# Side-chain changes in a minibinder for a polymer-forming cytoskeletal protein

The starting design is a 77-residue minibinder that lays two of its β-strands against a polymer-forming cytoskeletal protein, possibly a single domain of it.

Target: MAMLKKEEELPRSSGEVNAVLGRGTEFEGKLTFEGEVRIAGKFTGEIFSKDRLQIDDSARIKAEISTGSLVVYGEITGNIRATQLVELKASARVKGNIETPSLVIERGVIFEGSCKMENLGKGGATVTALPKAEEKK

Starting binder: GSPRLVVRLPDGRAYELELDGSVRLVILEDRYRDPATGRERRLRLTARFERDRNRPTVDVEVDGRPPPPYIEVELVQ

Binder strand 2 makes backbone hydrogen bonds with target V20, G22 and E26, while strand 3 pairs with target K30, T32 and E34. Between these stretches, binder Y15, L17 and L28 cover a hydrophobic patch formed by target L21, F27 and L31.

All structures and outcomes here are computed predictions, unverified by experiment. Each candidate is compared with its parent, the best design so far. Residues belong to the binder unless marked as the target's.

## Y15F/D20F

Y15F/D20F is computed to be favorable and becomes the parent. F15 keeps the tyrosine's contact with target F27. On strand 2, D20 reached only target N18, whereas F20 lies across target V17 through V20 and pairs with the N18 backbone. S22 and D30 also gain hydrogen bonds. A ring plausibly suits this largely nonpolar stretch better than a carboxylate, though neither change is tested alone.

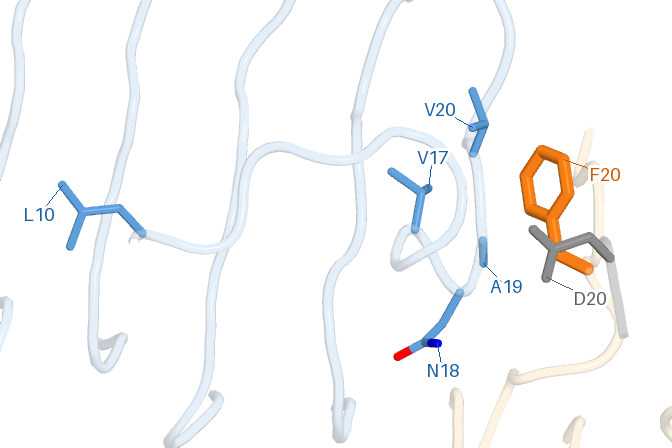
D20F beside target V17, N18, A19 and V20, with the old side chain gray, the new one orange and target residues blue. Here and below, any dashes link polar atoms that lie close in one sampled model; the text counts only contacts that most of the models share.

## R13V/F20V/E29R

Predicted affinity decreases sharply with R13V/F20V/E29R, and no reliable complex emerges. Valines have less reach than R13, which met target E26 and E28, or the broad F20 ring. E29R also reverses the charge opposite target K30. Any of these could contribute.

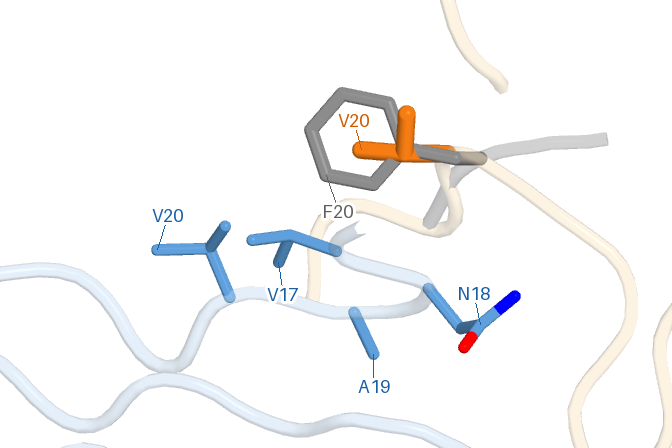
F20V with target V17 through V20.

## I27L

I27L is a poorer predicted binder. This strand 3 position keeps its backbone bond to target T32, and leucine even adds contact there, so the contacts don't explain the loss. Isoleucine's stronger preference for β-strands may matter.

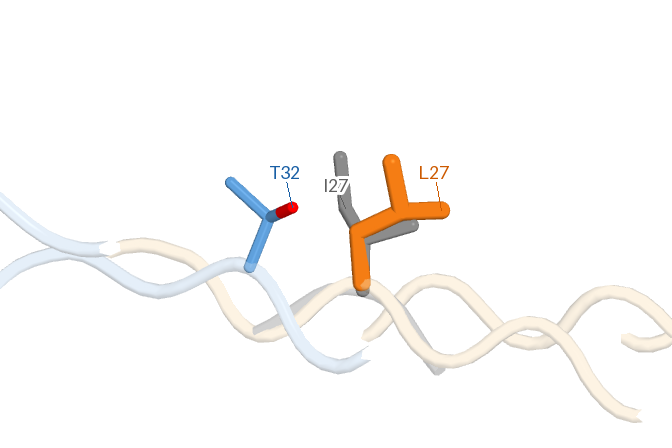
I27L next to target T32.

## V23L

V23L is predicted to be advantageous and is carried forward. Valine, early in strand 3, rested against target N18, which leucine only grazes. However, neighboring S22 gains a hydrogen bond to the target V17 backbone, so the benefit may come from how this corner settles.

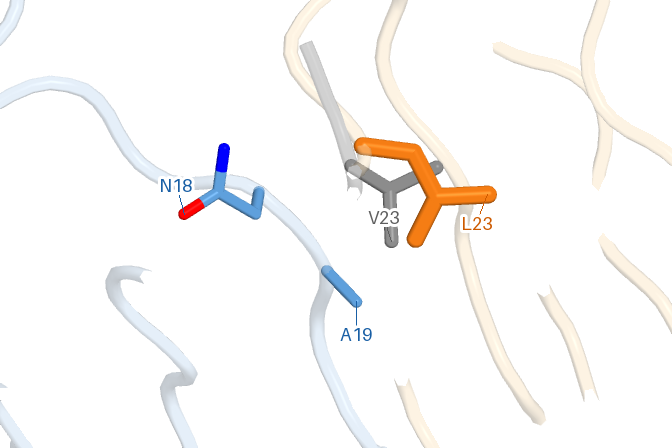
V23L near target N18 and A19.

## E18I/F20Y/I27T

E18I/F20Y/I27T is computed to be strongly unfavorable. All three positions retain their backbone bonds, I18 adds contact with target V20, and Y20 covers the same residues as F20. The contacts offer no explanation, although the new hydroxyls could be costly to bury.

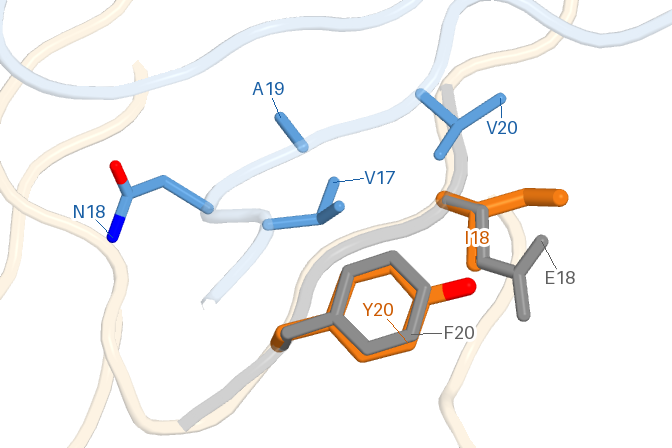
F20Y and E18I with target V17 through V20.

## R24Y/E29H

With R24Y/E29H, predicted affinity falls steeply, and the binder cannot be placed with confidence. In the parent, R24 on strand 3 forms salt bridges with target E34 and D51, which tyrosine cannot replace. Histidine also removes the negative charge opposite target K30. Either loss might be responsible.

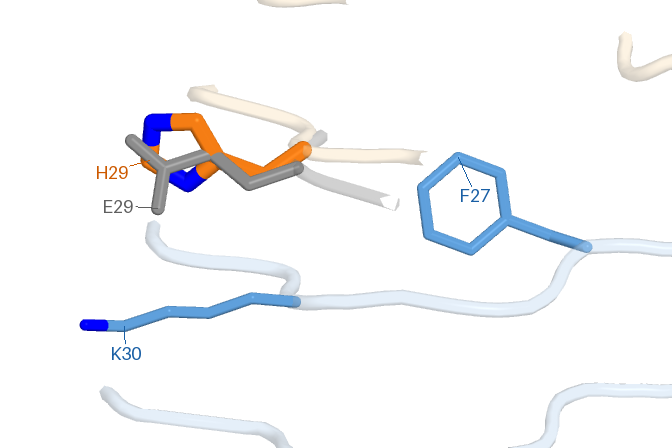
E29H near target F27 and K30.

## S22L/L25I/E29K

S22L/L25I/E29K is a much poorer predicted binder, without a dependable docking position. Leucine lacks the hydroxyl of S22, a residue that hydrogen-bonded to target V17 and N18. L25I reshapes a side chain lying against target E34, and E29K puts a positive charge opposite target K30. Every candidate replacing E29 so far has fared badly, but always with other changes.

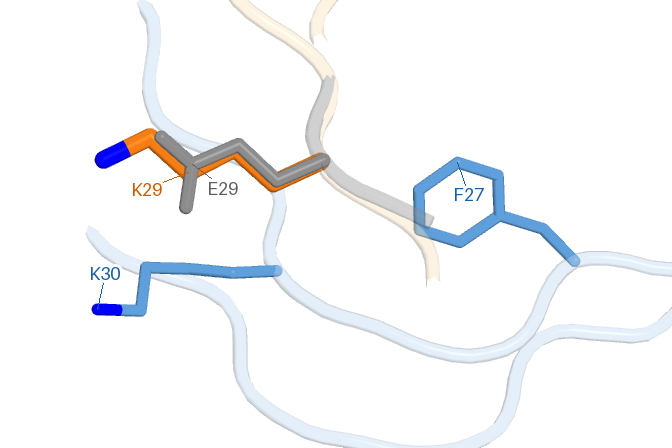
E29K near target F27 and K30, with the variant overlaid on the parent's pose.

## A14T

A14T is predicted to be tolerated, scoring about level with the parent, which is retained. Position 14 bonds to target E26 through its backbone, which threonine does equally well. Nearby, R13, D30 and R31 lose contacts with target E26 and E28 at no evident cost.

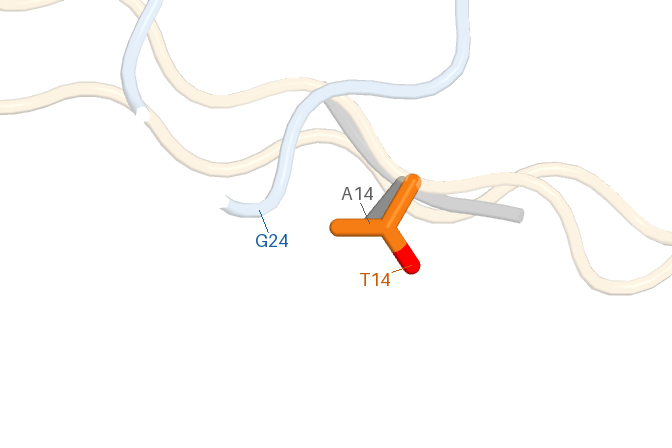
A14T beside target G24.

## L23E

L23E is predicted to be very damaging. Leucine only brushed target N18, and glutamate makes no lasting contact. Meanwhile S22 loses hydrogen bonds to target V17 and N18, although R24 gains one to N18. Since valine and leucine both do better, a nonpolar side chain probably helps organize this corner.

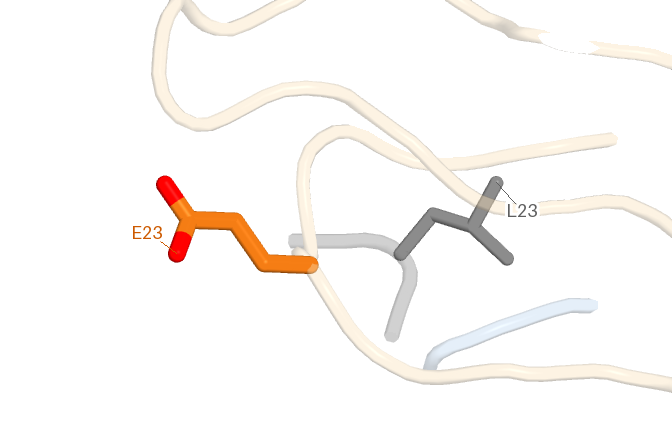
L23E, with the parent overlaid on the new pose and no target residue close enough to draw.

## E18P/S22P

Predicted affinity drops heavily for E18P/S22P, and the model finds no convincing complex. E18 paired with the backbone of target V20, and S22 bonded to target V17 and N18. Proline has no amide hydrogen to donate and restricts the backbone, so either change could disrupt this pairing.

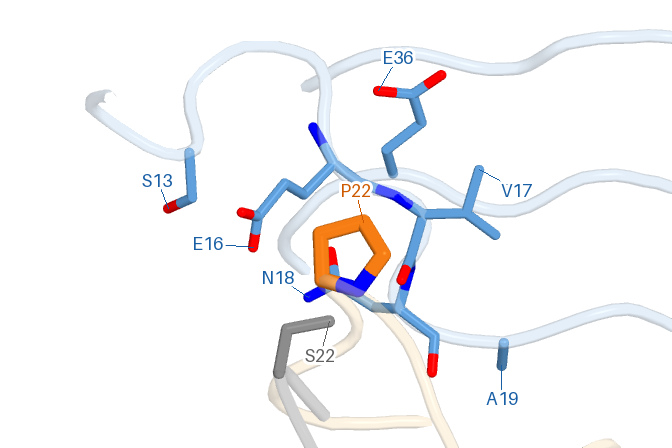
S22P near target E16 through A19, with the variant overlaid on the parent's pose.

## L17E/L23A/D30Q

L17E/L23A/D30Q is computed to be highly unfavorable, leaving the binding geometry uncertain. L17E puts a charge where leucine met target L21, L23A shrinks the corner residue near target N18, and D30Q neutralizes a side chain beside target F27 and E28. This candidate cannot separate their effects.

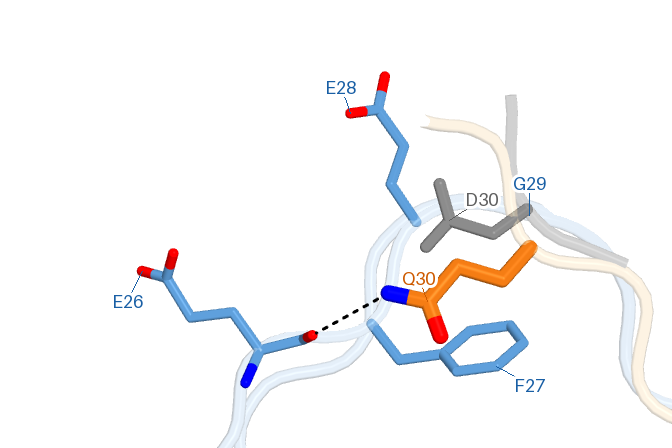
D30Q with target E26 through G29.

## R13Q/E18L/F20N

R13Q/E18L/F20N gives a far poorer predicted binder, which sits differently on the target. Q13 loses arginine's hold on target E26, L18 trades backbone pairing with target V20 for contact with target N18, and N20 only skims the surface that F20 covered. A14 and E16 lose backbone bonds too, suggesting that strand 2 has slipped as a whole.

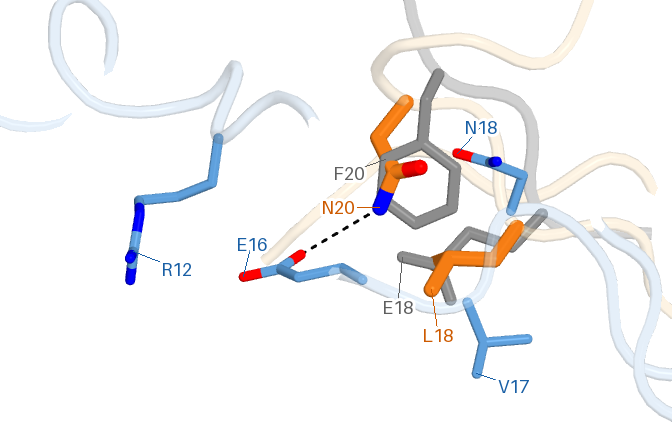
F20N and E18L near target E16, V17 and N18, with the parent overlaid on the new pose.

## R13G

R13G alone is predicted to be severely damaging, with no trustworthy placement of the binder. Arginine lay against target E26 and hydrogen-bonded to its backbone. Glycine removes a long, positive side chain from an acidic area and may loosen strand 2. The earlier valine and glutamine candidates fit a need for arginine, though both carried other changes.

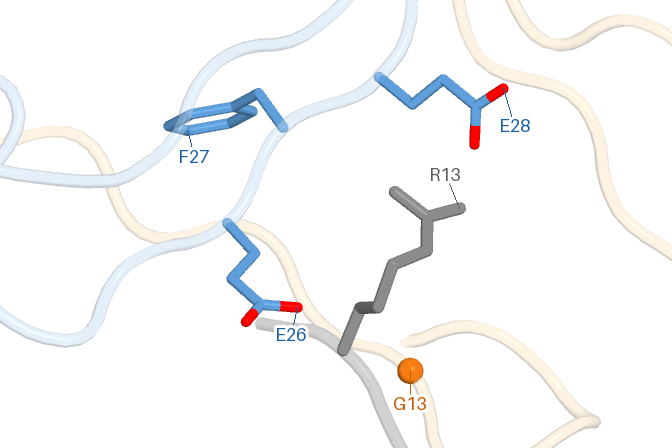
R13G beside target E26, F27 and E28.

## L17K

For L17K, predicted affinity decreases greatly, and the complex is no longer well defined. L17 met target L21 in the hydrophobic patch. Burying a charge there is probably expensive, which also fits the earlier candidate containing L17E.

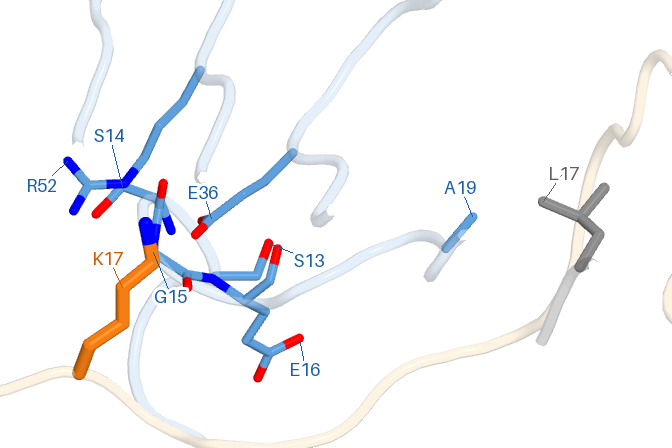
L17K with target residues including A19, E36 and R52, the variant overlaid on the parent's pose.

## D30Q

On its own, D30Q is a better predicted binder and becomes the parent. Glutamine keeps the contact with target F27 and the hydrogen bond to the target E28 backbone, but no longer rests against E28. R13 loses its hydrogen bond to target E26. Removing a negative charge near target glutamates may explain the gain, and the earlier loss with L17E/L23A/D30Q likely came from the other changes.

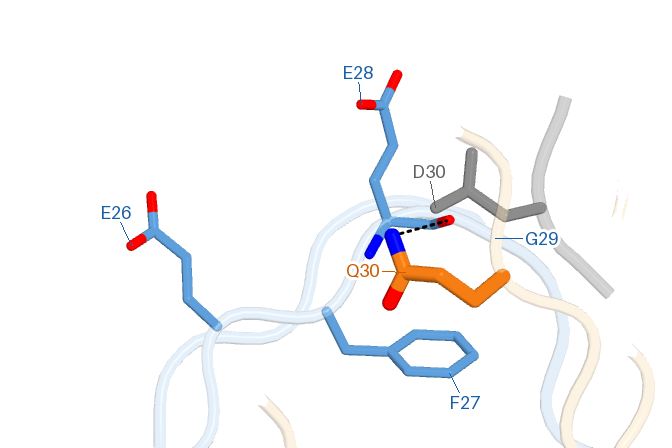
D30Q alongside target F27 and E28.

## L9D/A14R

L9D/A14R is computed to be unfavorable. Position 9, on strand 1, has no stable target contact before or after, and R14 retains the backbone bond to target E26. Q30 loses its hydrogen bond to target E28. Aspartate might disturb the binder's own fold, but the cause is unresolved.

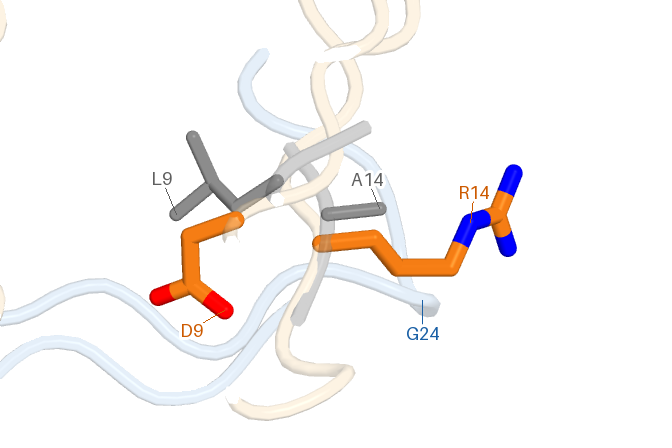
A14R and L9D, with target G24.

## S22G/L25G/L45T

Predicted affinity increases with S22G/L25G/L45T, so these changes are kept. G22 gives up serine's hydrogen bonds, but G21 now bonds to target N18, L23 settles against that residue, and F15 reaches target L21. F20 loses contact with target A19 and V20. G25 still pairs with the target E34 backbone, while position 45, on strand 4, stays off the interface. Glycine's flexibility may allow a better fit, but no single change can be credited.

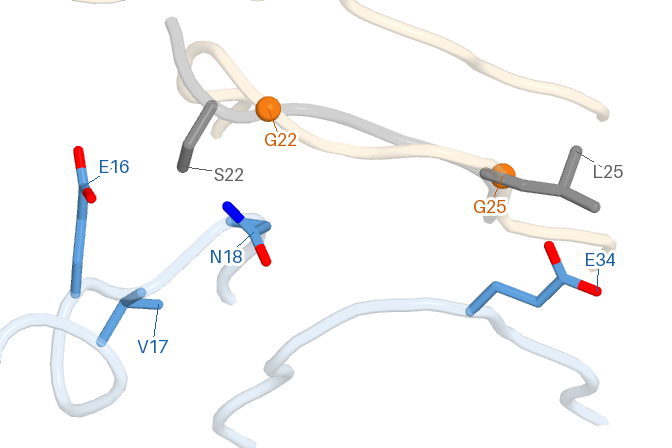
L25G and S22G with target E16, V17, N18 and E34.

## What this target wants

The best design combines Y15F/D20F/S22G/V23L/L25G/D30Q/L45T. It is a far better predicted binder than the start, with a confidently modelled interface.

Best binder: GSPRLVVRLPDGRAFELELFGGLRGVILEQRYRDPATGRERRLRTTARFERDRNRPTVDVEVDGRPPPPYIEVELVQ

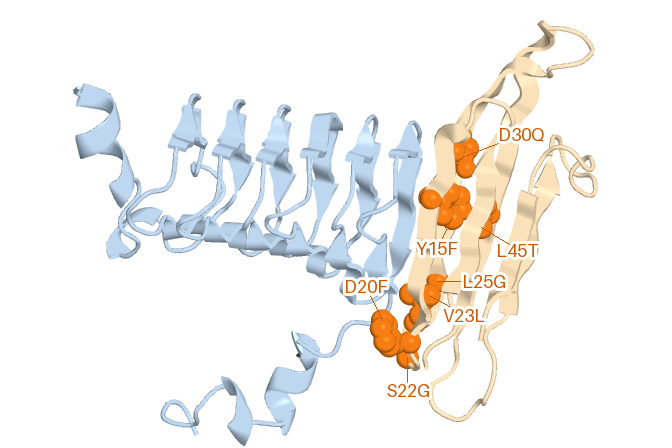
The whole complex, with the target pale blue, the binder pale orange and side chains that differ from the start as orange spheres.

The predictions favor two well-paired strands. Binder positions 14, 16, 18 and 20 bond to the backbone of target E26, G22, V20 and N18, while 24, 25, 27 and 29 pair with target E34, T32 and K30. Isoleucine is preferred to leucine at 27.

They also favor nonpolar side chains, with F15, L17 and L28 over target L21, F27 and L31, and F20 and L23 around target V17 to A19. On the flanks, R13 forms a salt bridge with target E28, and R24 with target E34 and D51. Neutral glutamine is preferred to aspartate at 30.

The clearest things to avoid are lysine at 17, glutamate at 23 and glycine at 13. Prolines at 18 and 22, smaller residues at 20 and replacements of R24 or E29 also look risky, though that evidence comes only from combined changes.